User: The target is a GHKL domain-containing protein from Bacillota.

Target sequence: MEAQNKGIGISVEIDEPVRDLFIEVLDFITFLSILCDNAIEASLESEDPQLTLAMLQETNSLILIVENSTKAEKIDLARIFEKDYSSKGEGRGLGLYKIQQLLEKYPKTTVSTKSSNYRFTQSLTFWKE

Starting minibinder: MFDELFPDEDSPEFQAFLERVERYLREQLGPDASNPEARRILRRVLAYIPFPEFEKAMEELEQ

The predicted pose of the binder on its target:
């Protein structure tokens, strides 16, 4: 909470130890790292940087939720993929490329994206089987 | 309930695991994967992963 000088308010909400990831641990770690890096980077552009991470373990799934504050009230979701094509020097597309590879490996993974009210939320659901 | 499930975050085993994970991520994602705040979040989340998955990840990282 008392972050200063480009600090970010971080909340991690995990009620109980994770019983099963339903995907390979290193792939989960990769998803997590990319989502968090992107969320932190975007939140730091906002007036009051905030990031919330939650994990919800269900019988047949694990839900990972990462939400961050944004500078814009709403982000154009149709243009997210266009940033892969961005000019060199600013955009490093390795994260998005890797996410695409992982989603091909785990085609049952459900991805939900929401952007409104200066908040951007991504939810990934990893399914048993 | 106030639970001590996370005291092992300071264990040498967990620290070694984190170091290997960070190296793995740098290899997969490049030098950008060293954001200090993301590292803090990763540490907190990974402490919630069950030990069998932790051991499996360590074996894969030995590759």
């Amino acid at each position: 909470m008392e972050a200063q000088n480009k600090g970010i308010g971080i909340s991690v909400e995990i009620d109980e130890p994770v019983r099963d990831l339903f995907i390979e641990v290193l792939d989960f770690i990769t998803f997590l790292s990319i989502l968090c890096d992107n969320a932190i980077e975007a939140s730091l552009e906002s007036e009051d940087p905030q990031l919330t991470l939650a994990m919800l373990q269900e019988t047949n799934s694990l839900i990972l939720i990462v939400e961050n504050s944004t500078k814009a009230e709403k982000i154009d979701l149709a243009r997210i993929f266009e940033k892969d094509y961005s000019s060199k020097g600013e955009g490093r597309g390795l994260g998005l490329y890797k996410i695409q590879q992982l989603l091909e490996k785990y085609p049952k993974t459900t991805v939900s994206t929401k952007s409104s009210n200066y908040r951007f939320t991504q939810s990934l659901t990893f399914w048993k089987e | 309930m106030f639970d001590e499930l996370f005291p092992d975050e300071d264990s040498p085993e967990f620290q070694a695991f984190l170091e290997r994970v960070e190296r793995y991520l740098r290899e997969q994602l490049g030098p950008d994967a060293s954001n200090p705040e993301a590292r803090r979040i990763l540490r907190r989340v990974l402490a919630y992963i069950p030990f069998p998955e932790f051991e499996k990840a360590m074996e894969e990282l030995e590759q």

Structures and binding effects here are model predictions, so experiments might show something different.

Is the E37F+R44F+Y48A candidate predicted to bind the target more strongly?

Model: No, it is predicted to bind more weakly, so the start remains the reference. In the binder's second helix, F37 adds target K6 and F44 keeps target V12. However, A48 gives up tyrosine's packing on target I14 and P17 and its backbone hydrogen bond with target V18, probably outweighing that gain.

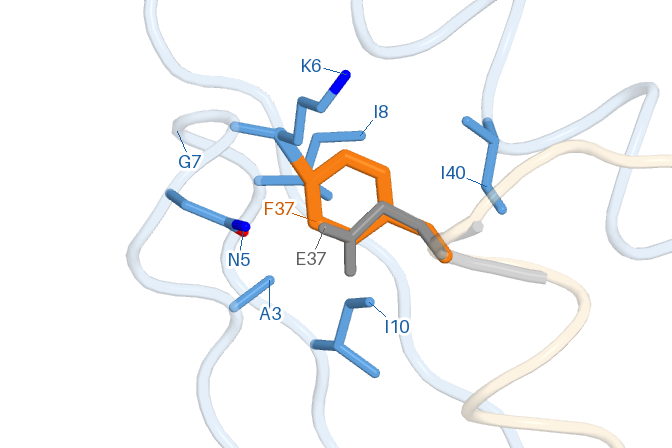
E37F near target K6, I8, I10 and I40, with the old side chain gray, the new orange and the target blue. Here and below, any dashes link polar atoms that lie close in one sampled model; the description keeps to bonds found in a majority of the models.

User: Assume L29F+A38M+Y48R is introduced. Is binding predicted to drop?

Model: No, it is predicted to rise, and this becomes the reference. F29, in the first helix, adds target T30 to I34 and K98. M38 rests against target S33, C36, D37 and I40, a patch alanine hardly reaches. R48 keeps target I14 and the V18 backbone bond. Fuller packing plausibly offsets losses elsewhere, including binder Q28's hydrogen bond to target K98.

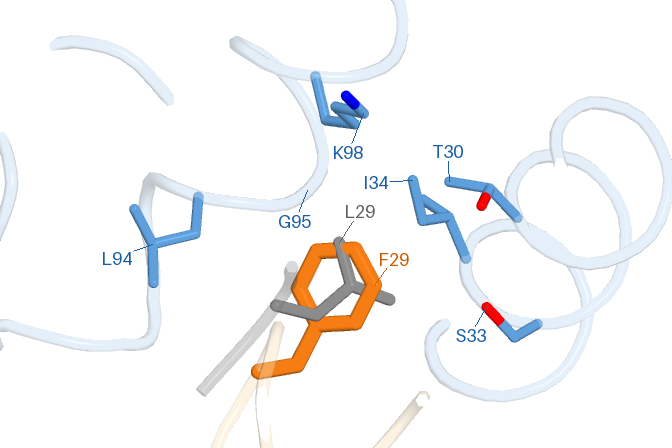
L29F near target T30, I34 and K98.

User: How does E37P+R40E+E60L compare with the reference in affinity?

Model: It is predicted to outperform the reference and takes its place. L60, in the third helix, keeps target L26 while removing a negative charge near target E24, which may relieve repulsion. P37 trades target I10 for N5 and K6, and E40 only grazes target I10. No replacement can be credited alone.

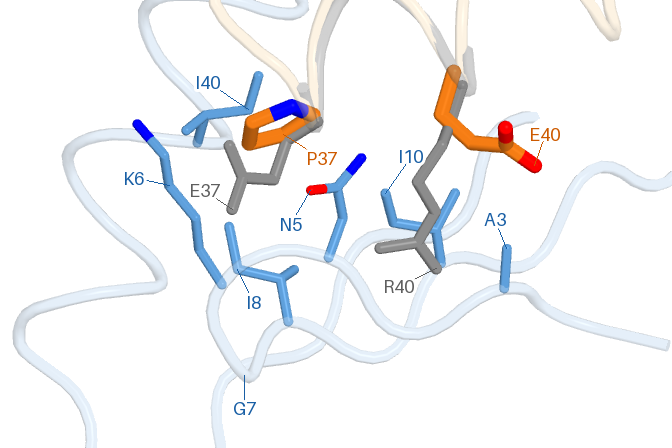
E37P+R40E near target N5, K6, I8 and I10.

User: Is E4Y+Q28E+E53I an upgrade?

Model: No, more of a predicted sidegrade, so the reference stays. I53 removes a negative charge beside target D20 and adds target V25 to L21. Neither Y4 nor E28 holds a steady contact, and the contacts don't explain why the greasier fit brings no net gain.

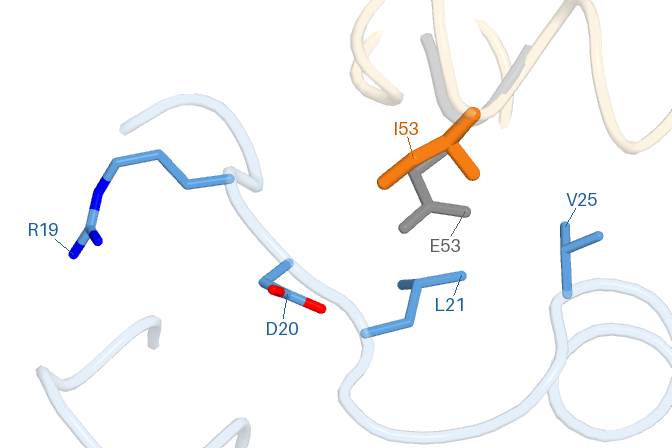
E53I near target D20, L21 and V25.

User: What verdict would you give D3P+Y24W+E53I?

Model: Favourable: predicted binding goes up, making this the reference. The larger W24 ring spans target L26 and I29, where tyrosine reaches only L26. I53 again covers target L21 and V25, while P3 makes no lasting contact. Since the previous candidate also carries I53, tryptophan is a plausible contributor, though it is not isolated.

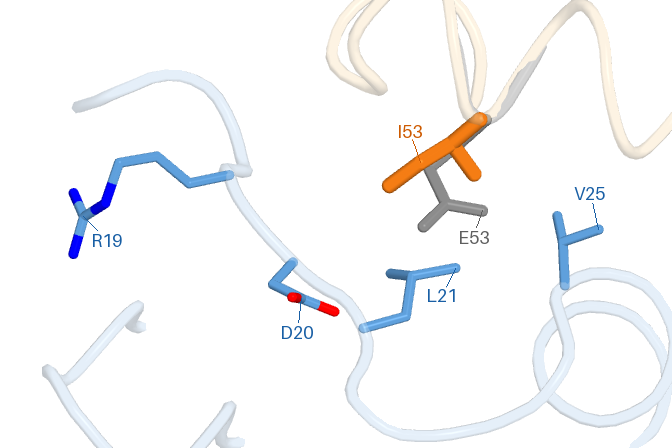
E53I beside target R19, D20, L21 and V25.

User: How would P37R+R44F+I53V change the interaction?

Model: It is expected to weaken it. R37 hydrogen bonds to target N5 and the K6 backbone, F44 adds target M1 and A3, and V53 keeps isoleucine's partners. But binder W24, M38 and E40 lose target I29, I40 and I10, respectively. New contacts at the edge may not repay that lost packing.

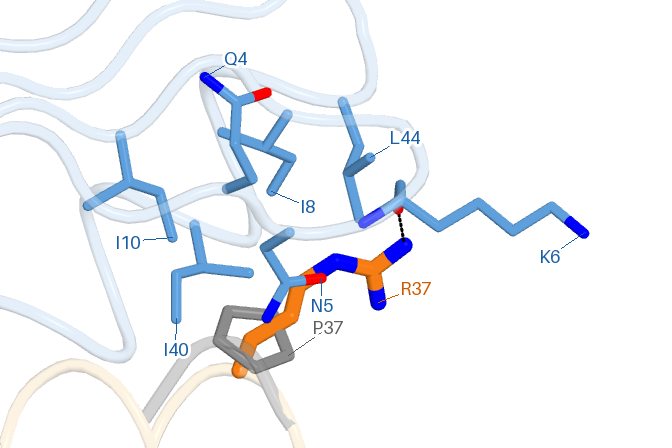
P37R near target N5, K6, I8 and I40.

User: Is E4Y+R44K+K56E predicted to bind more strongly?

Model: No, it appears comparable in the predictions and is not kept. K44 lies on target V12 as arginine does, suggesting either long, basic side chain serves. E56 picks up target V25 without evident benefit, and Y4 stays off the interface.

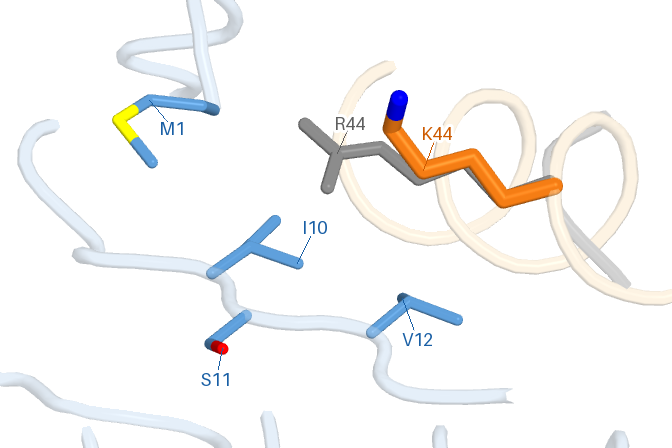
R44K near target I10, S11 and V12.

User: Suppose Q28R+F29N+L61G is introduced. Does predicted binding drop?

Model: Yes, sharply. Small, polar N29 abandons target T30, I34 and K98 and merely brushes S33. G61 has no side chain to cover target L26, and R28 finds no steady partner. Stripping two hydrophobic contact sites is the likely cost.

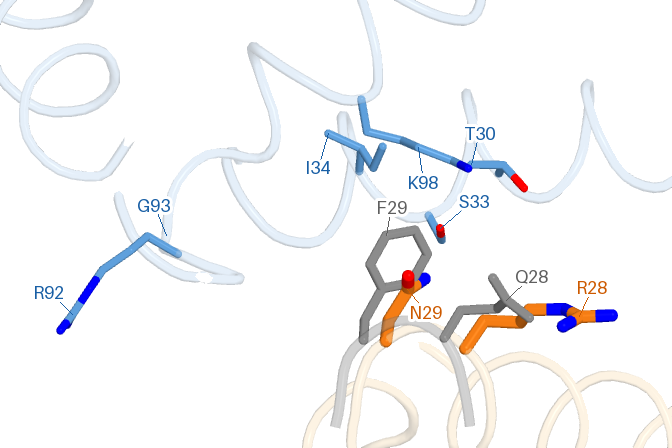
F29N+Q28R near target T30, S33, I34 and K98.

User: How does Q28K+D32Y+L61M compare with the reference?

Model: Its predicted affinity falls short. K28 makes no stable contact, loop residue Y32 only skims target D37 and K88, and M61 keeps target L26. Binder W24 loses target I29, which may matter, but these small shifts leave the cause unclear.

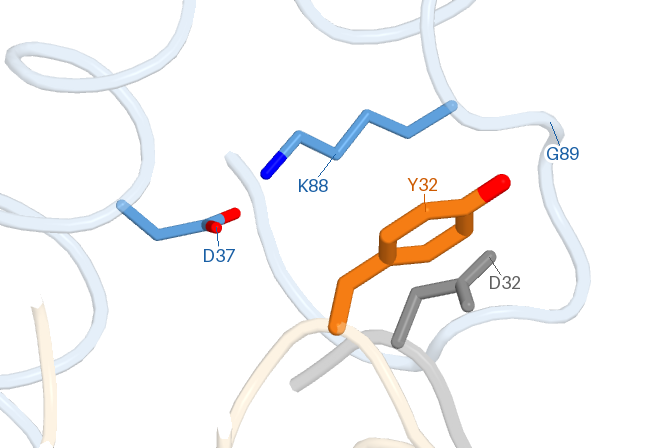
D32Y near target D37 and K88.

User: Is F29M+N35H+P37K an upgrade?

Model: No, a predicted downgrade. M29 retains only target I34 of the ring's partners. H35 settles on target I40, but K37 leaves target I8 and I40 for I10, and binder W24, M38 and E40 also shed contacts. Flexible chains may fill these sites less well than phenylalanine and proline.

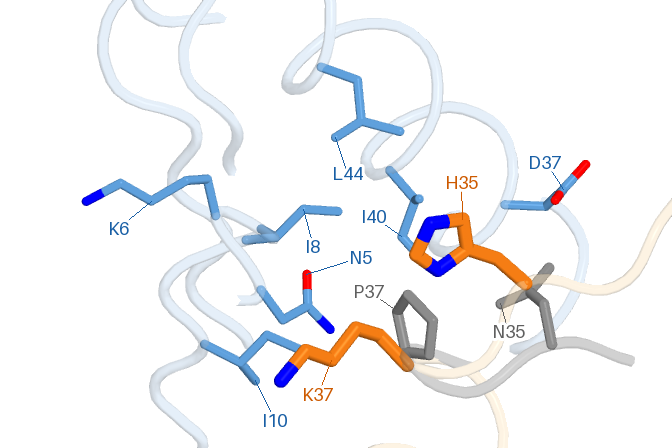
P37K+N35H near target I8, I10 and I40.

User: What is the verdict on F29L+P50E+L60F?

Model: Unfavourable: predicted binding goes down. E50, in the loop after the second helix, gains a salt bridge with target R19 and a backbone bond with V18. F60 adds target V25, and L29 keeps phenylalanine's partners. Binder W24 loses target I29, but the contacts don't clearly account for the decline.

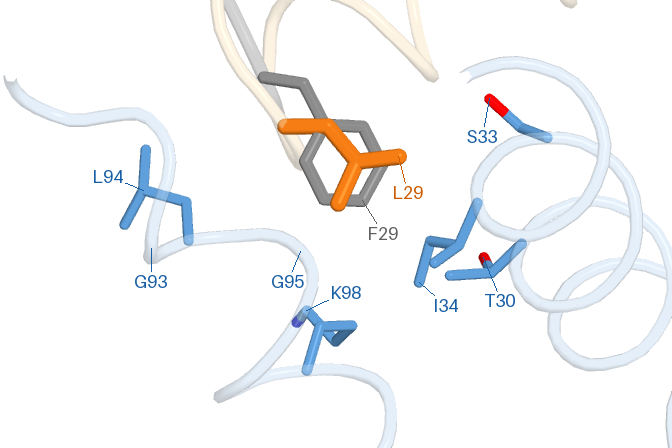
F29L near target T30, I34 and K98.

User: How would D32F+R48D+L60F change the interaction?

Model: It is predicted to weaken it greatly. D48 still touches target I14 but loses arginine's hydrogen bonds to the target backbone at I14 and V18. It also brings negative charge near target D15 and E16, a plausible penalty. F32 gains target S33 and D37, while F60 keeps target L26.

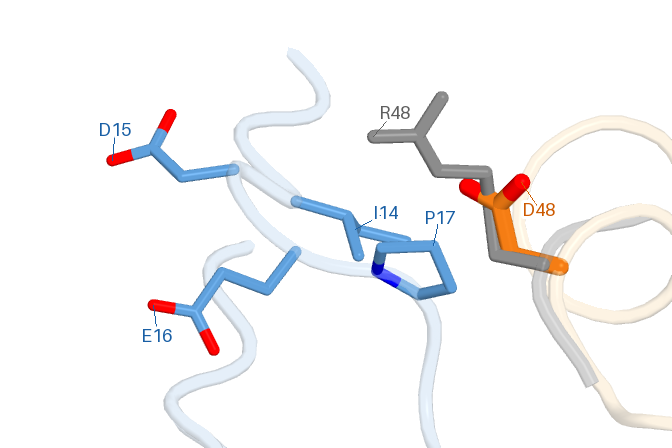
R48D near target I14, D15 and E16.

User: Is L42I+P50Y+K56W predicted to bind more strongly?

Model: No, far more weakly in the predictions. Y50 swaps packing on target V18 for a backbone bond, I42 loses a faint touch on target I29, and W56 finds no partner. Binder L46 also leaves target I29. Proline may help shape this loop, since both candidates replacing it do worse, though each carries other replacements.

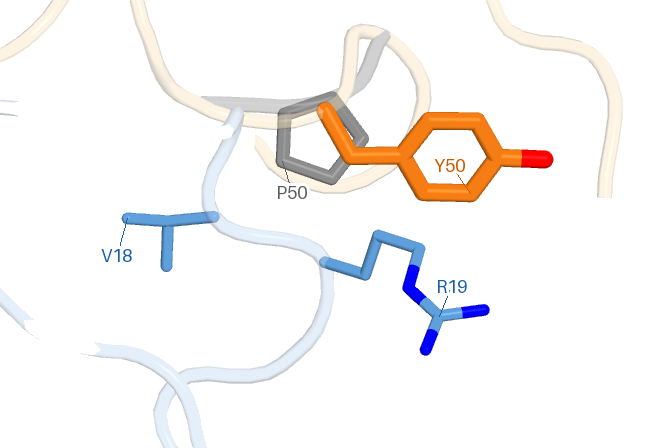
P50Y near target V18 and R19.

User: Assume I41F+L42Y+R44D is introduced. Is binding predicted to drop?

Model: Yes, steeply, and the binder cannot be placed reliably, so its new contacts are unknown. In the reference, I41 sits against target I10, C36 and L51, L42 grazes target I29 and L32, and R44 covers target V12. Two bulky rings may crowd this surface, and short, charged aspartate is a poor cover for valine.

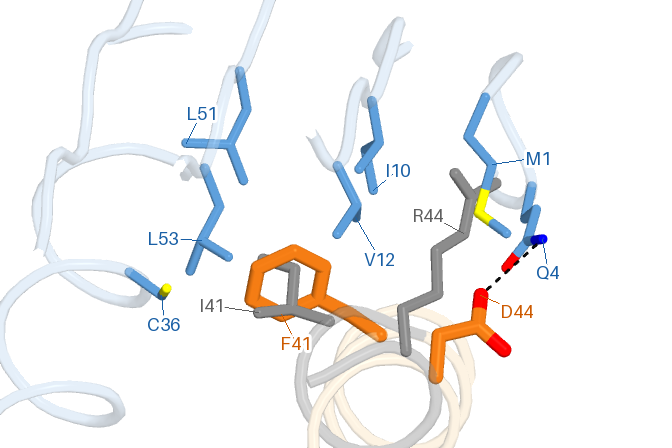
I41F+R44D near target I10, V12, C36 and L51.

User: How does G30A+L46V+A57N compare with the reference?

Model: It falls far short in predicted affinity. Shorter V46 scarcely reaches target I29, which binder V21 and W24 also lose, while V45 leaves target F28. N57 puts a polar group against target V25 and L26, and A30 stays out of contact. Loosening the hydrophobic centre probably explains much of this.

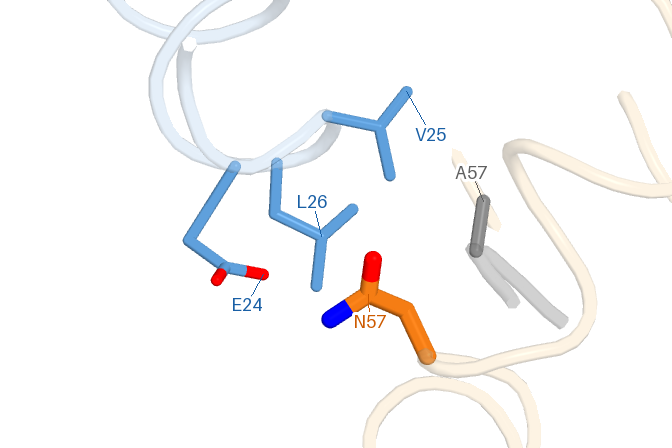
A57N near target V25 and L26.

User: Is L25F+E40L+R48H an upgrade?

Model: No, a large predicted downgrade. F25 and L40 keep target S33 and I10, respectively. H48 retains the target V18 backbone bond but loses the one to I14, and binder W24 slips off target I29. Histidine may lack arginine's reach and charge, or the larger F25 may disturb neighbouring packing.

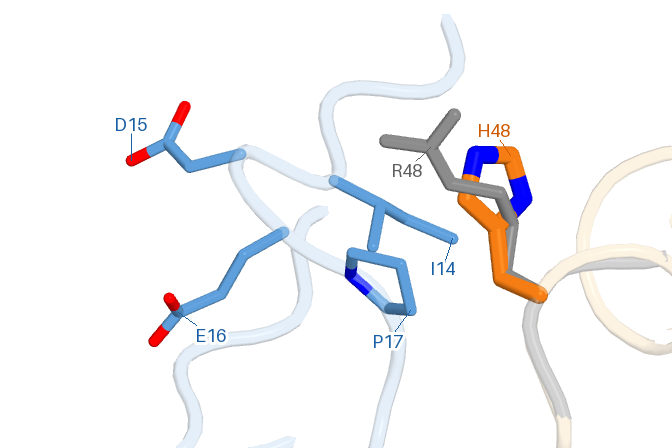
R48H near target I14, D15 and E16.

User: What verdict would you give W24F+F29N+L61I?

Model: Strongly unfavourable: predicted binding goes far down. F24 keeps target L26 and I29, and I61 keeps target L26. N29 again forfeits target T30, I34 and K98, making it the leading suspect, as both candidates carrying it fare much worse.

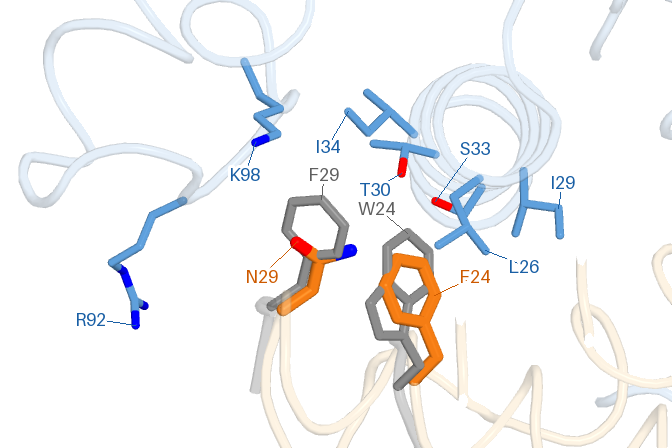
F29N+W24F near target L26, I29, T30, I34 and K98.

User: Which design comes out best, and what does this target want?

Model: The best carries L29F+A38M+Y48R, E37P+R40E+E60L and D3P+Y24W+E53I, and is predicted to bind far better than the start.

Final sequence: MFPELFPDEDSPEFQAFLERVERWLREQFGPDASNPPMREILRRVLARIPFPIFEKAMELLEQ

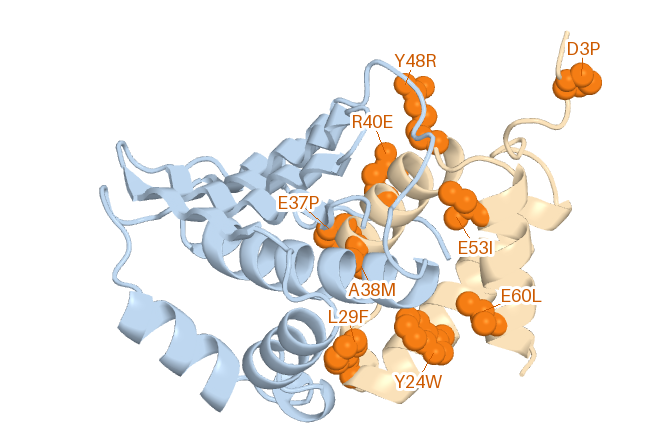
The final complex, with the target pale blue, the binder pale orange and side chains differing from the start as orange spheres.

The predictions favor broad hydrophobic coverage of the target helix running from V25 to I40. Binder W24 and L46 cover target I29, F29 covers target T30, I34 and K98, and M38 reaches target S33 through I40. Aliphatic I53, A57, L60 and L61 line target L21, V25 and L26, without the starting glutamates near target D20 and E24.

In the binder's second helix, they favor compact P37, aliphatic I41 and V45 between the target's helix and strands, and a long, basic residue at 44. R48 supplies hydrogen bonds to the target backbone, and P50 caps target V18 and R19.

Because the replacements come in groups, these preferences are inferences. The predictions argue against asparagine at binder 29 or 57, alanine, aspartate or histidine at 48, shortening 46 or 61, adding rings at 41 and 42, and replacing P50. Extra hydrogen bonds or salt bridges bring no net predicted gain in the candidates that also pull W24 off target I29.